The starting design is a 68-residue minibinder set against a Hedgehog/Intein (Hint) domain-containing protein from Rhodobacterales. All structures and binding outcomes here are computed, not measured.

Target sequence: MFVNKTKYFDAAIPVEAPIVGTVGLLAGTRVETAAGWRDVAELCCGDLLFTMDGGCRPLHDIRIAHGGDDAVRVPAGVLGADADTYLAPDQLVLVETGWAIDWLGTPVALARAGDLVGVMGIRRKAAPTRHLRMPVFAEEEILFAASGLRLFTPGGLAPSTPEYFVLLDREEAAEVLRMGPQ

Starting binder: MTPRELIESAHELLEEAKKFAPDDPALLYAEHRVNQIEKKLDDDGSISDTAVEKLEFLRSELIDFLYN

Backbone model:
Amino acid sequence: MFVNKTKYFDAAIPVEAPIVGTVGLLAGTRVETAAGWRDVAELCCGDLLFTMDGGCRPLHDIRIAHGGDDAVRVPAGVLGADADTYLAPDQLVLVETGWAIDWLGTPVALARAGDLVGVMGIRRKAAPTRHLRMPVFAEEEILFAASGLRLFTPGGLAPSTPEYFVLLDREEAAEVLRMGPQ
Amino acid sequence: MTPRELIESAHELLEEAKKFAPDDPALLYAEHRVNQIEKKLDDDGSISDTAVEKLEFLRSELIDFLYN
């Protein structure tokens, strides 16, 4: 299967993809900043957050959003998290795909948190809050939550799909986690 | 350094780093990102200031891996 063909199916991805500007982290999610680990609800514009590709980068904006009734719980010890972490179902999570590089063409990819439900103890739960905060950088970034959980955040001019990372579909995401050494 | 010079330097550092840790996931990722940025430079003739900063960050991390 060729990963690149999915990005050329114009109609299939936009219907299921969240509007990037409306996805956010649940209040209470701790993210790594230059001032230590902080609740995303405490962040302000200009705060310096650690990013996977850029060291510490300043927030361009922090947007308030409201989530639904359900969240996805990532258990402590899963995907690098050191504590149970609740994500909006549409939150994109970075996963390692190096074991499948011949299949996927990339050592990392993004998956929707909701597409990981049922693997490694990841489960849908009642959301502990509907208050979301969306960190926004000048360009898209990967930030760190709960130690090593890697979460996608949009840029101020972000397209509807991630620019630098393959986004796995539901079947690919489940397979990657089930078969890989996550 | 120009974007081309940064990319060339990063590839040289990656070749050296992979001698010590050829399967290190961080090195695989760094190589992938340098290749992506290189492709964008090749396709577009230029890359953003943010992409240059990311190359500089990746290069700095590789230097630290090799010499510190």
């Amino acid at each position: 299967m060729f990963v690149n063909k999915t990005k050329y199916f114009d109609a299939a991805i936009p219907v299921e993809a969240p509007i990037v500007g409306t996805v956010g982290l649940l209040a209470g999610t701790r993210v790594e900043t230059a001032a230590g680990w902080r609740d995303v609800a405490e962040l302000c514009c200009g705060d310096l957050l650690f990013t996977m590709d850029g060291g510490c980068r300043p927030l361009h904006d922090i947007r308030i959003a409201h989530g639904g009734d359900d969240a996805v719980r990532v258990p402590a010890g899963v995907l690098g998290a050191d504590a149970d972490t609740y994500l909006a179902p549409d939150q994109l999570v970075l996963v390692e795909t190096g074991w499948a590089i011949d299949w996927l063409g990339t050592p990392v990819a993004l998956a929707r948190a909701g597409d990981l439900v049922g693997v490694m103890g990841i489960r849908r739960k009642a959301a502990p809050t509907r208050h979301l905060r969306m960190p926004v950088f000048a360009e898209e970034e990967i930030l760190f939550a709960a130690s090593g959980l890697r979460l996608f955040t949009p840029g101020g001019l972000a397209p509807s799909t991630p620019e630098y990372f393959v986004l796995l579909d539901r079947e690919e995401a489940a397979e990657v986690l089930r078969m890989g050494p996550q | 350094m120009t974007p081309r010079e940064l990319i060339e330097s990063a590839h040289e550092l990656l070749e050296e780093a992979k001698k010590f840790a050829p399967d290190d996931p961080a090195l695989l990722y760094a190589e992938h990102r340098v290749n992506q940025i290189e492709k964008k430079l090749d396709d577009d003739g230029s890359i953003s200031d943010t992409a240059v900063e990311k190359l500089e960050f990746l290069r700095s991390e590789l230097i630290d891996f090799l010499y510190n």

The binder meets the target with its second and third helices. On helix 2, Tyr29 rests against the target's Met52, Asp53, Val108 and Phe165 and hydrogen-bonds to Asp53, while His32 lies on target Pro107. Further along, Arg33 and Lys40 form salt bridges with target Asp53 and Glu163 respectively, and Gln36 hydrogen-bonds to the backbone of target Tyr164.

Binder Ser48, in a loop, and Thr50, on helix 3, both meet target Glu139. Also on helix 3, Glu53 pairs with target Arg57, Lys54 pairs with target Asp53 and Glu141, and Phe57 covers the target from Asp53 to Gly55. Each variant is compared with the incumbent, the best design so far.

## Variant 1: Lys54Tyr

Does the Lys54Tyr substitution tend to improve or spoil binding to the target?

Prediction: It tends to spoil it, so the starting design remains the incumbent.

Binder Lys54 forms salt bridges with target Asp53 and Glu141 and a hydrogen bond to the backbone of Glu140. With tyrosine there, the binder cannot be placed reliably, so its new contacts are unknown. A bulky, neutral ring is probably a poor stand-in for a flexible, positive side chain in this acidic patch.

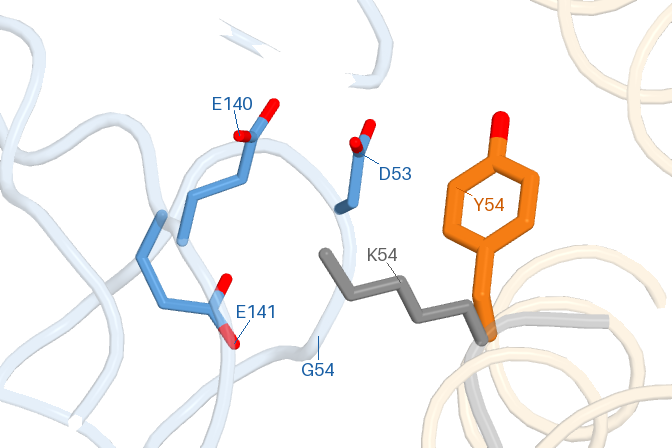
Lys54Tyr laid onto the incumbent's pose, with the old side chain in gray, the new one in orange, and target Asp53, Gly54, Glu140 and Glu141 in blue. Each close-up shows one of several predicted models, with close polar atoms joined by dashes; the text counts only contacts that most of the models share.

## Variant 2: Arg33Pro

Should we expect Arg33Pro to boost binding?

Prediction: No, expect a decline. Arg33 stays.

The binder's arginine pairs with target Asp53 and leans on Tyr164, whereas the proline variant has no dependable pose. Proline lacks both the charge and the reach, and because it cannot donate a backbone hydrogen bond, it may also distort helix 2.

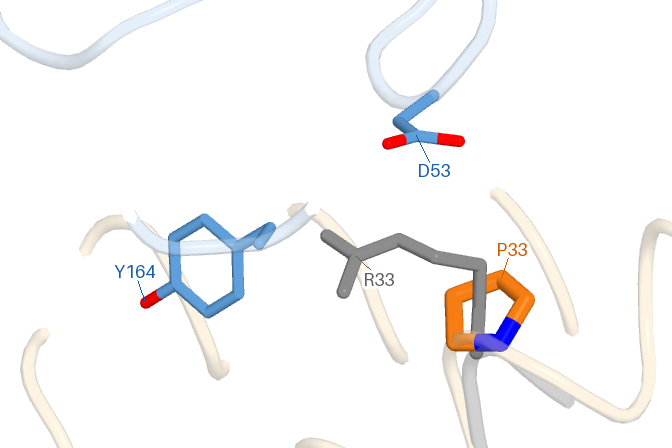
Arg33Pro laid onto the incumbent's pose, beside target Asp53 and Tyr164.

## Variant 3: Thr50Tyr

Any binding benefit from Thr50Tyr?

Prediction: No benefit, no harm. The incumbent stands.

Like threonine, the tyrosine sits against target Glu139, and it adds hydrogen bonds to Glu141 and the backbone of Glu140. However, binder Ser48 loses its hydrogen bond to Glu139, and binder Lys54 loses its own to the Glu140 backbone. The gains and losses plausibly cancel.

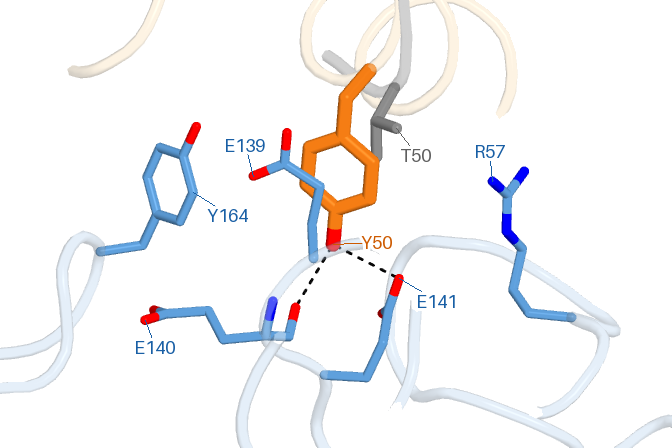
Thr50Tyr with target Arg57, Glu139, Glu140, Glu141 and Tyr164.

## Variant 4: Pro25Tyr

Does Pro25Tyr strengthen binding to the target?

Prediction: No, binding stays about the same, and Pro25 is kept.

On binder helix 2, Pro25 only grazes target Glu96. Tyrosine makes fuller contact with it, but a ring laid against a charged side chain seems to be worth little here.

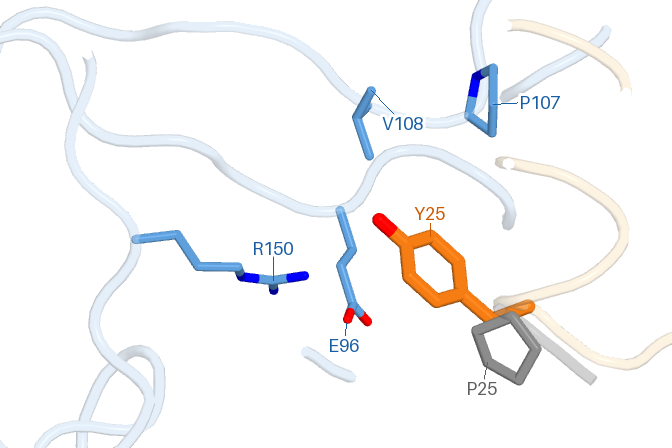
Pro25Tyr with target Glu96, Pro107, Val108 and Arg150.

## Variant 5: Arg33Glu

Is Arg33Glu likely to improve binding or spoil it?

Prediction: It is likely to spoil it, and the substitution is dropped.

Binder Arg33 forms a salt bridge with target Asp53, and glutamate reverses its charge. No trustworthy bound arrangement emerges for the variant, so repulsion between the two carboxylates is a reasonable inference rather than a modelled contact.

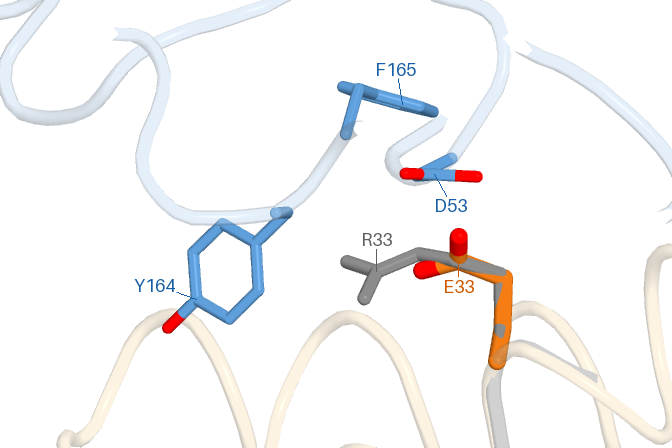
Arg33Glu laid onto the incumbent's pose, near target Asp53, Tyr164 and Phe165.

## Variant 6: Leu28Phe

Should we expect a boost in binding from Leu28Phe?

Prediction: No, expect no change. Leu28 remains.

Leucine at this helix 2 position just brushes target Pro107, while phenylalanine settles against it. Aromatic rings often pair well with proline, but binder Lys54 also loses its salt bridge to target Asp53, which may offset any gain.

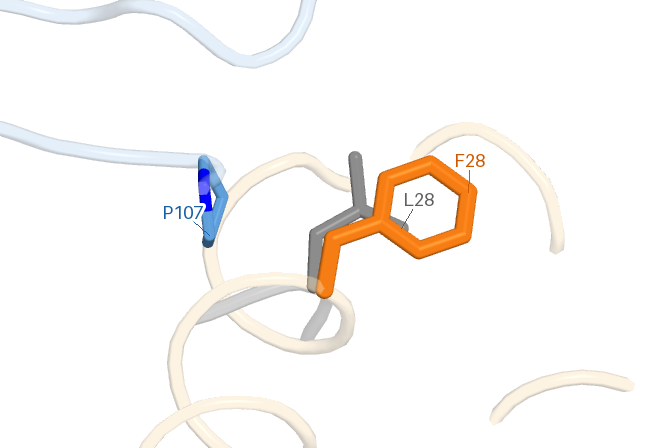
Leu28Phe next to target Pro107.

## Variant 7: His32Lys

Is there any binding benefit from His32Lys?

Prediction: None. It's a liability, and the incumbent is unchanged.

Binder His32 lays its ring on Pro107 in a target loop. With lysine, the binder's position on the target becomes uncertain. A flexible chain with a charged tip is probably a poorer partner for proline than a flat ring is.

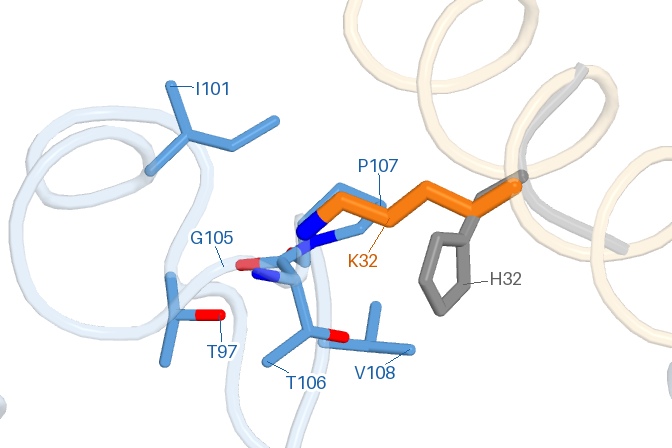
His32Lys laid onto the incumbent's pose, with target residues including Gly105, Thr106, Pro107 and Val108.

## Variant 8: His32Trp

Does His32Trp strengthen the binder's hold on the target?

Prediction: Yes, it strengthens binding, and this variant becomes the incumbent.

Where histidine rests on target Pro107 alone, tryptophan spreads across Thr106, Pro107, Val108 and Phe165. Elsewhere, binder Arg33 now presses against target Asp53, while binder Lys54 loses its salt bridge to that residue. The broad indole ring appears to cover enough of this largely nonpolar patch to outweigh the loss.

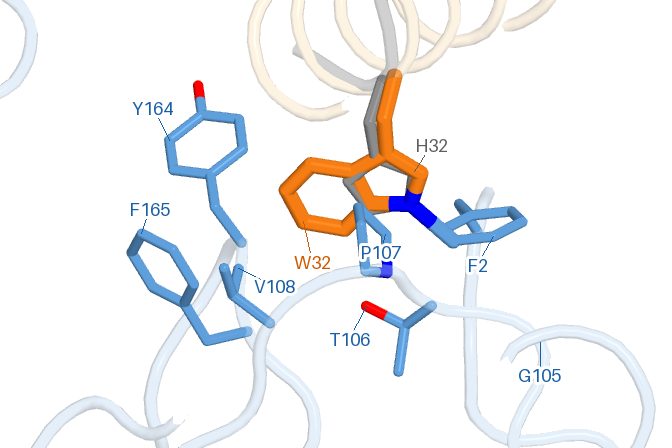
His32Trp with target residues including Thr106, Pro107, Val108 and Phe165.

## Variant 9: Lys39Ala

Does Lys39Ala tend to help or hurt binding?

Prediction: It seems to do neither, so the incumbent still carries only His32Trp.

Position 39 lies on binder helix 2, but neither lysine nor alanine makes lasting contact with the target. Trimming the side chain presumably removes nothing the interface uses.

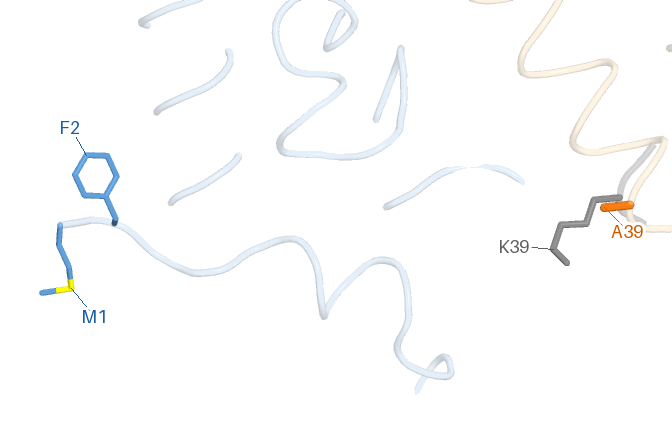
Lys39Ala with target Met1 and Phe2.

## Variant 10: Thr50Val

Should we expect Thr50Val to boost binding?

Prediction: Yes, a large boost is likely. The incumbent is now His32Trp/Thr50Val.

Threonine and valine both sit against target Glu139, so the contacts do not explain the gain. Valine has nearly the same shape, with a methyl in place of the hydroxyl. It may cost less to shield from water or suit helix 3 slightly better, and it leaves intact the neighboring hydrogen bonds lost with the bulkier tyrosine.

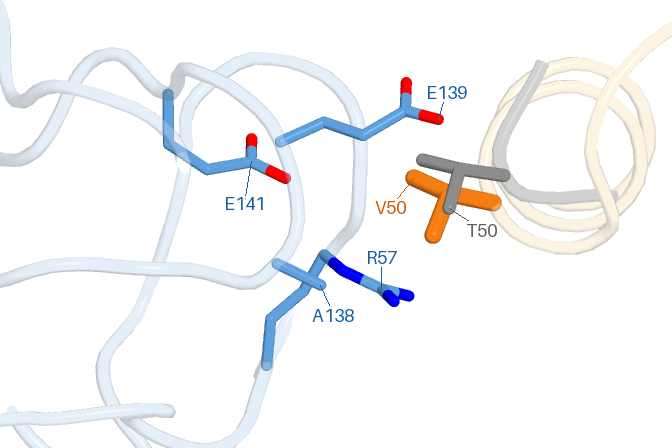
Thr50Val with target Arg57, Ala138, Glu139 and Glu141.

## Variant 11: Arg33Tyr

Does Arg33Tyr bring any binding benefit?

Prediction: No benefit, but no harm either. Arg33 is retained.

Tyrosine gives up the salt bridge to target Asp53 but still lies against Asp53 and Tyr164. Binder Ile37 gains contact with target Tyr164, and binder Lys40 now nestles against target Glu163. This packing may make up for the lost charge pair. At least in this incumbent, position 33 need not be positive, which suggests that proline and glutamate bring problems of their own.

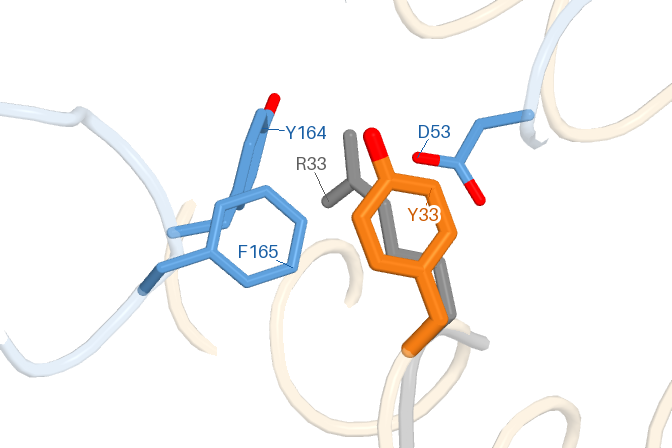
Arg33Tyr with target Asp53, Tyr164 and Phe165.

## Variant 12: Asp44Glu

Does Asp44Glu make binding stronger?

Prediction: No, binding stays about the same, and the incumbent holds.

Neither acid engages the target consistently from this spot on binder helix 2. A slightly longer side chain with the same charge apparently makes little difference.

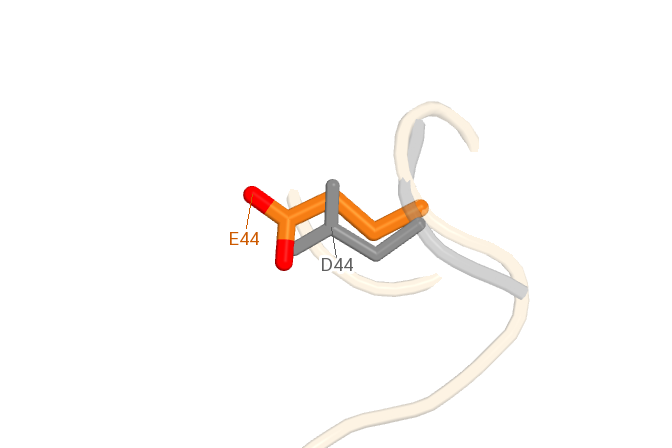
Asp44Glu, with no target residue close enough to be drawn.

## Variant 13: Trp32Lys

Would Trp32Lys tend to improve or spoil binding?

Prediction: It tends to spoil it badly. Trp32 stays.

Lysine keeps the contact with target Thr106 but loses Pro107, Val108 and Phe165. Binder Tyr29 picks up contact with Phe165, and binder Lys54 regains its salt bridge to target Asp53, yet these do not rescue the variant. Together with His32Lys, this suggests that the patch rewards a broad ring at position 32.

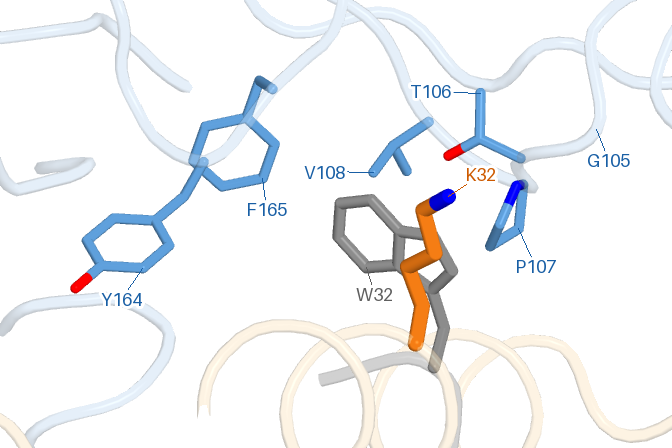
Trp32Lys with target residues including Thr106, Pro107, Val108 and Phe165.

## Variant 14: Pro25Asp

Can we expect Pro25Asp to boost binding?

Prediction: No, expect no change. The incumbent keeps Pro25.

Proline's glancing contact with target Glu96 disappears, and aspartate finds no regular partner on the target. Since tyrosine is also neutral here, binder position 25 looks peripheral to the interface.

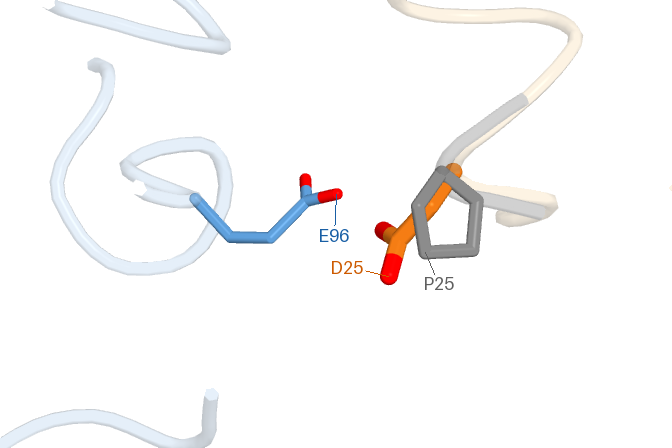
Pro25Asp with target Glu96.

## Variant 15: Leu58Phe

Any binding benefit from Leu58Phe?

Prediction: Yes, a predicted benefit. The incumbent becomes His32Trp/Thr50Val/Leu58Phe.

On binder helix 3, Leu58 has no sustained contact with the target. Phenylalanine reaches target Asp53, and the salt bridge between that aspartate and binder Lys54 returns. The ring may help by adding contact surface, by steadying the charge pair, or both.

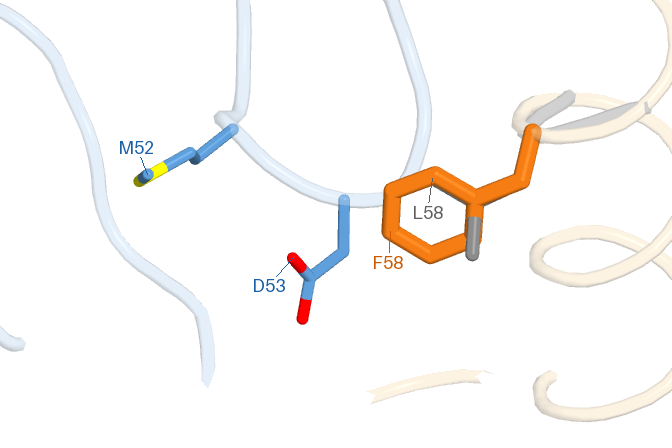
Leu58Phe with target Met52 and Asp53.

## Variant 16: Val50Asp

Does Val50Asp strengthen binding to the target?

Prediction: No, binding gets much weaker, and Val50 is kept.

Aspartate retains valine's contact with target Glu139 and even forms a salt bridge with target Arg57, but it puts a negative charge close to target Glu141. Binder Ser48 loses its hydrogen bond to Glu139. Binder Lys54 loses its links to target Asp53 and the Glu140 backbone, and ends up near the positively charged Arg57. The new salt bridge seems too little to pay for the repulsion and the disrupted network.

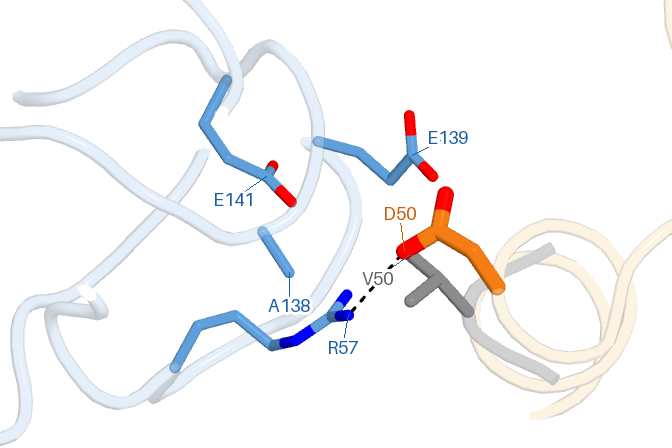
Val50Asp with target Arg57, Ala138, Glu139 and Glu141.

## The resulting design

The best design overall is His32Trp/Thr50Val/Leu58Phe. It is predicted to bind far better than the starting design, and its interface is modelled with confidence.

Final binder: MTPRELIESAHELLEEAKKFAPDDPALLYAEWRVNQIEKKLDDDGSISDVAVEKLEFFRSELIDFLYN

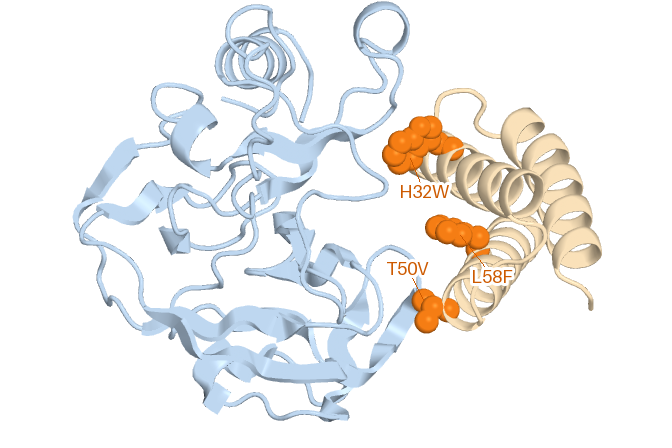
The whole final complex, with the target in pale blue, the binder in pale orange, and binder Trp32, Val50 and Phe58 as orange spheres.

## What this target wants from a binder

The predictions favor a large aromatic at binder position 32, where tryptophan covers the target's Thr106 to Val108 and Phe165. At position 50 they favor a compact, nonpolar side chain, with valine far ahead of threonine. At position 58 they favor a phenylalanine that can reach target Asp53.

That aspartate is the hub of the modelled interface, also meeting binder Tyr29, Arg33, Lys54 and Phe57. Position 54 appears to want a positive charge between target Asp53 and Glu141, while position 33 accepts arginine or tyrosine, both of which span target Asp53 and Tyr164. Binder Tyr29 and Phe57 supply aromatic packing, and Gln36, Lys40, Ser48 and Glu53 supply polar links, though no variant tests them. The substitutions tried at positions 25, 28, 39 and 44 make little predicted difference.

The predictions argue against lysine at binder position 32, proline or glutamate at 33, aspartate at 50 and tyrosine at 54. More broadly, they favor adding well-fitted nonpolar surface while keeping new negative charge away from the target's Asp53 and Glu141.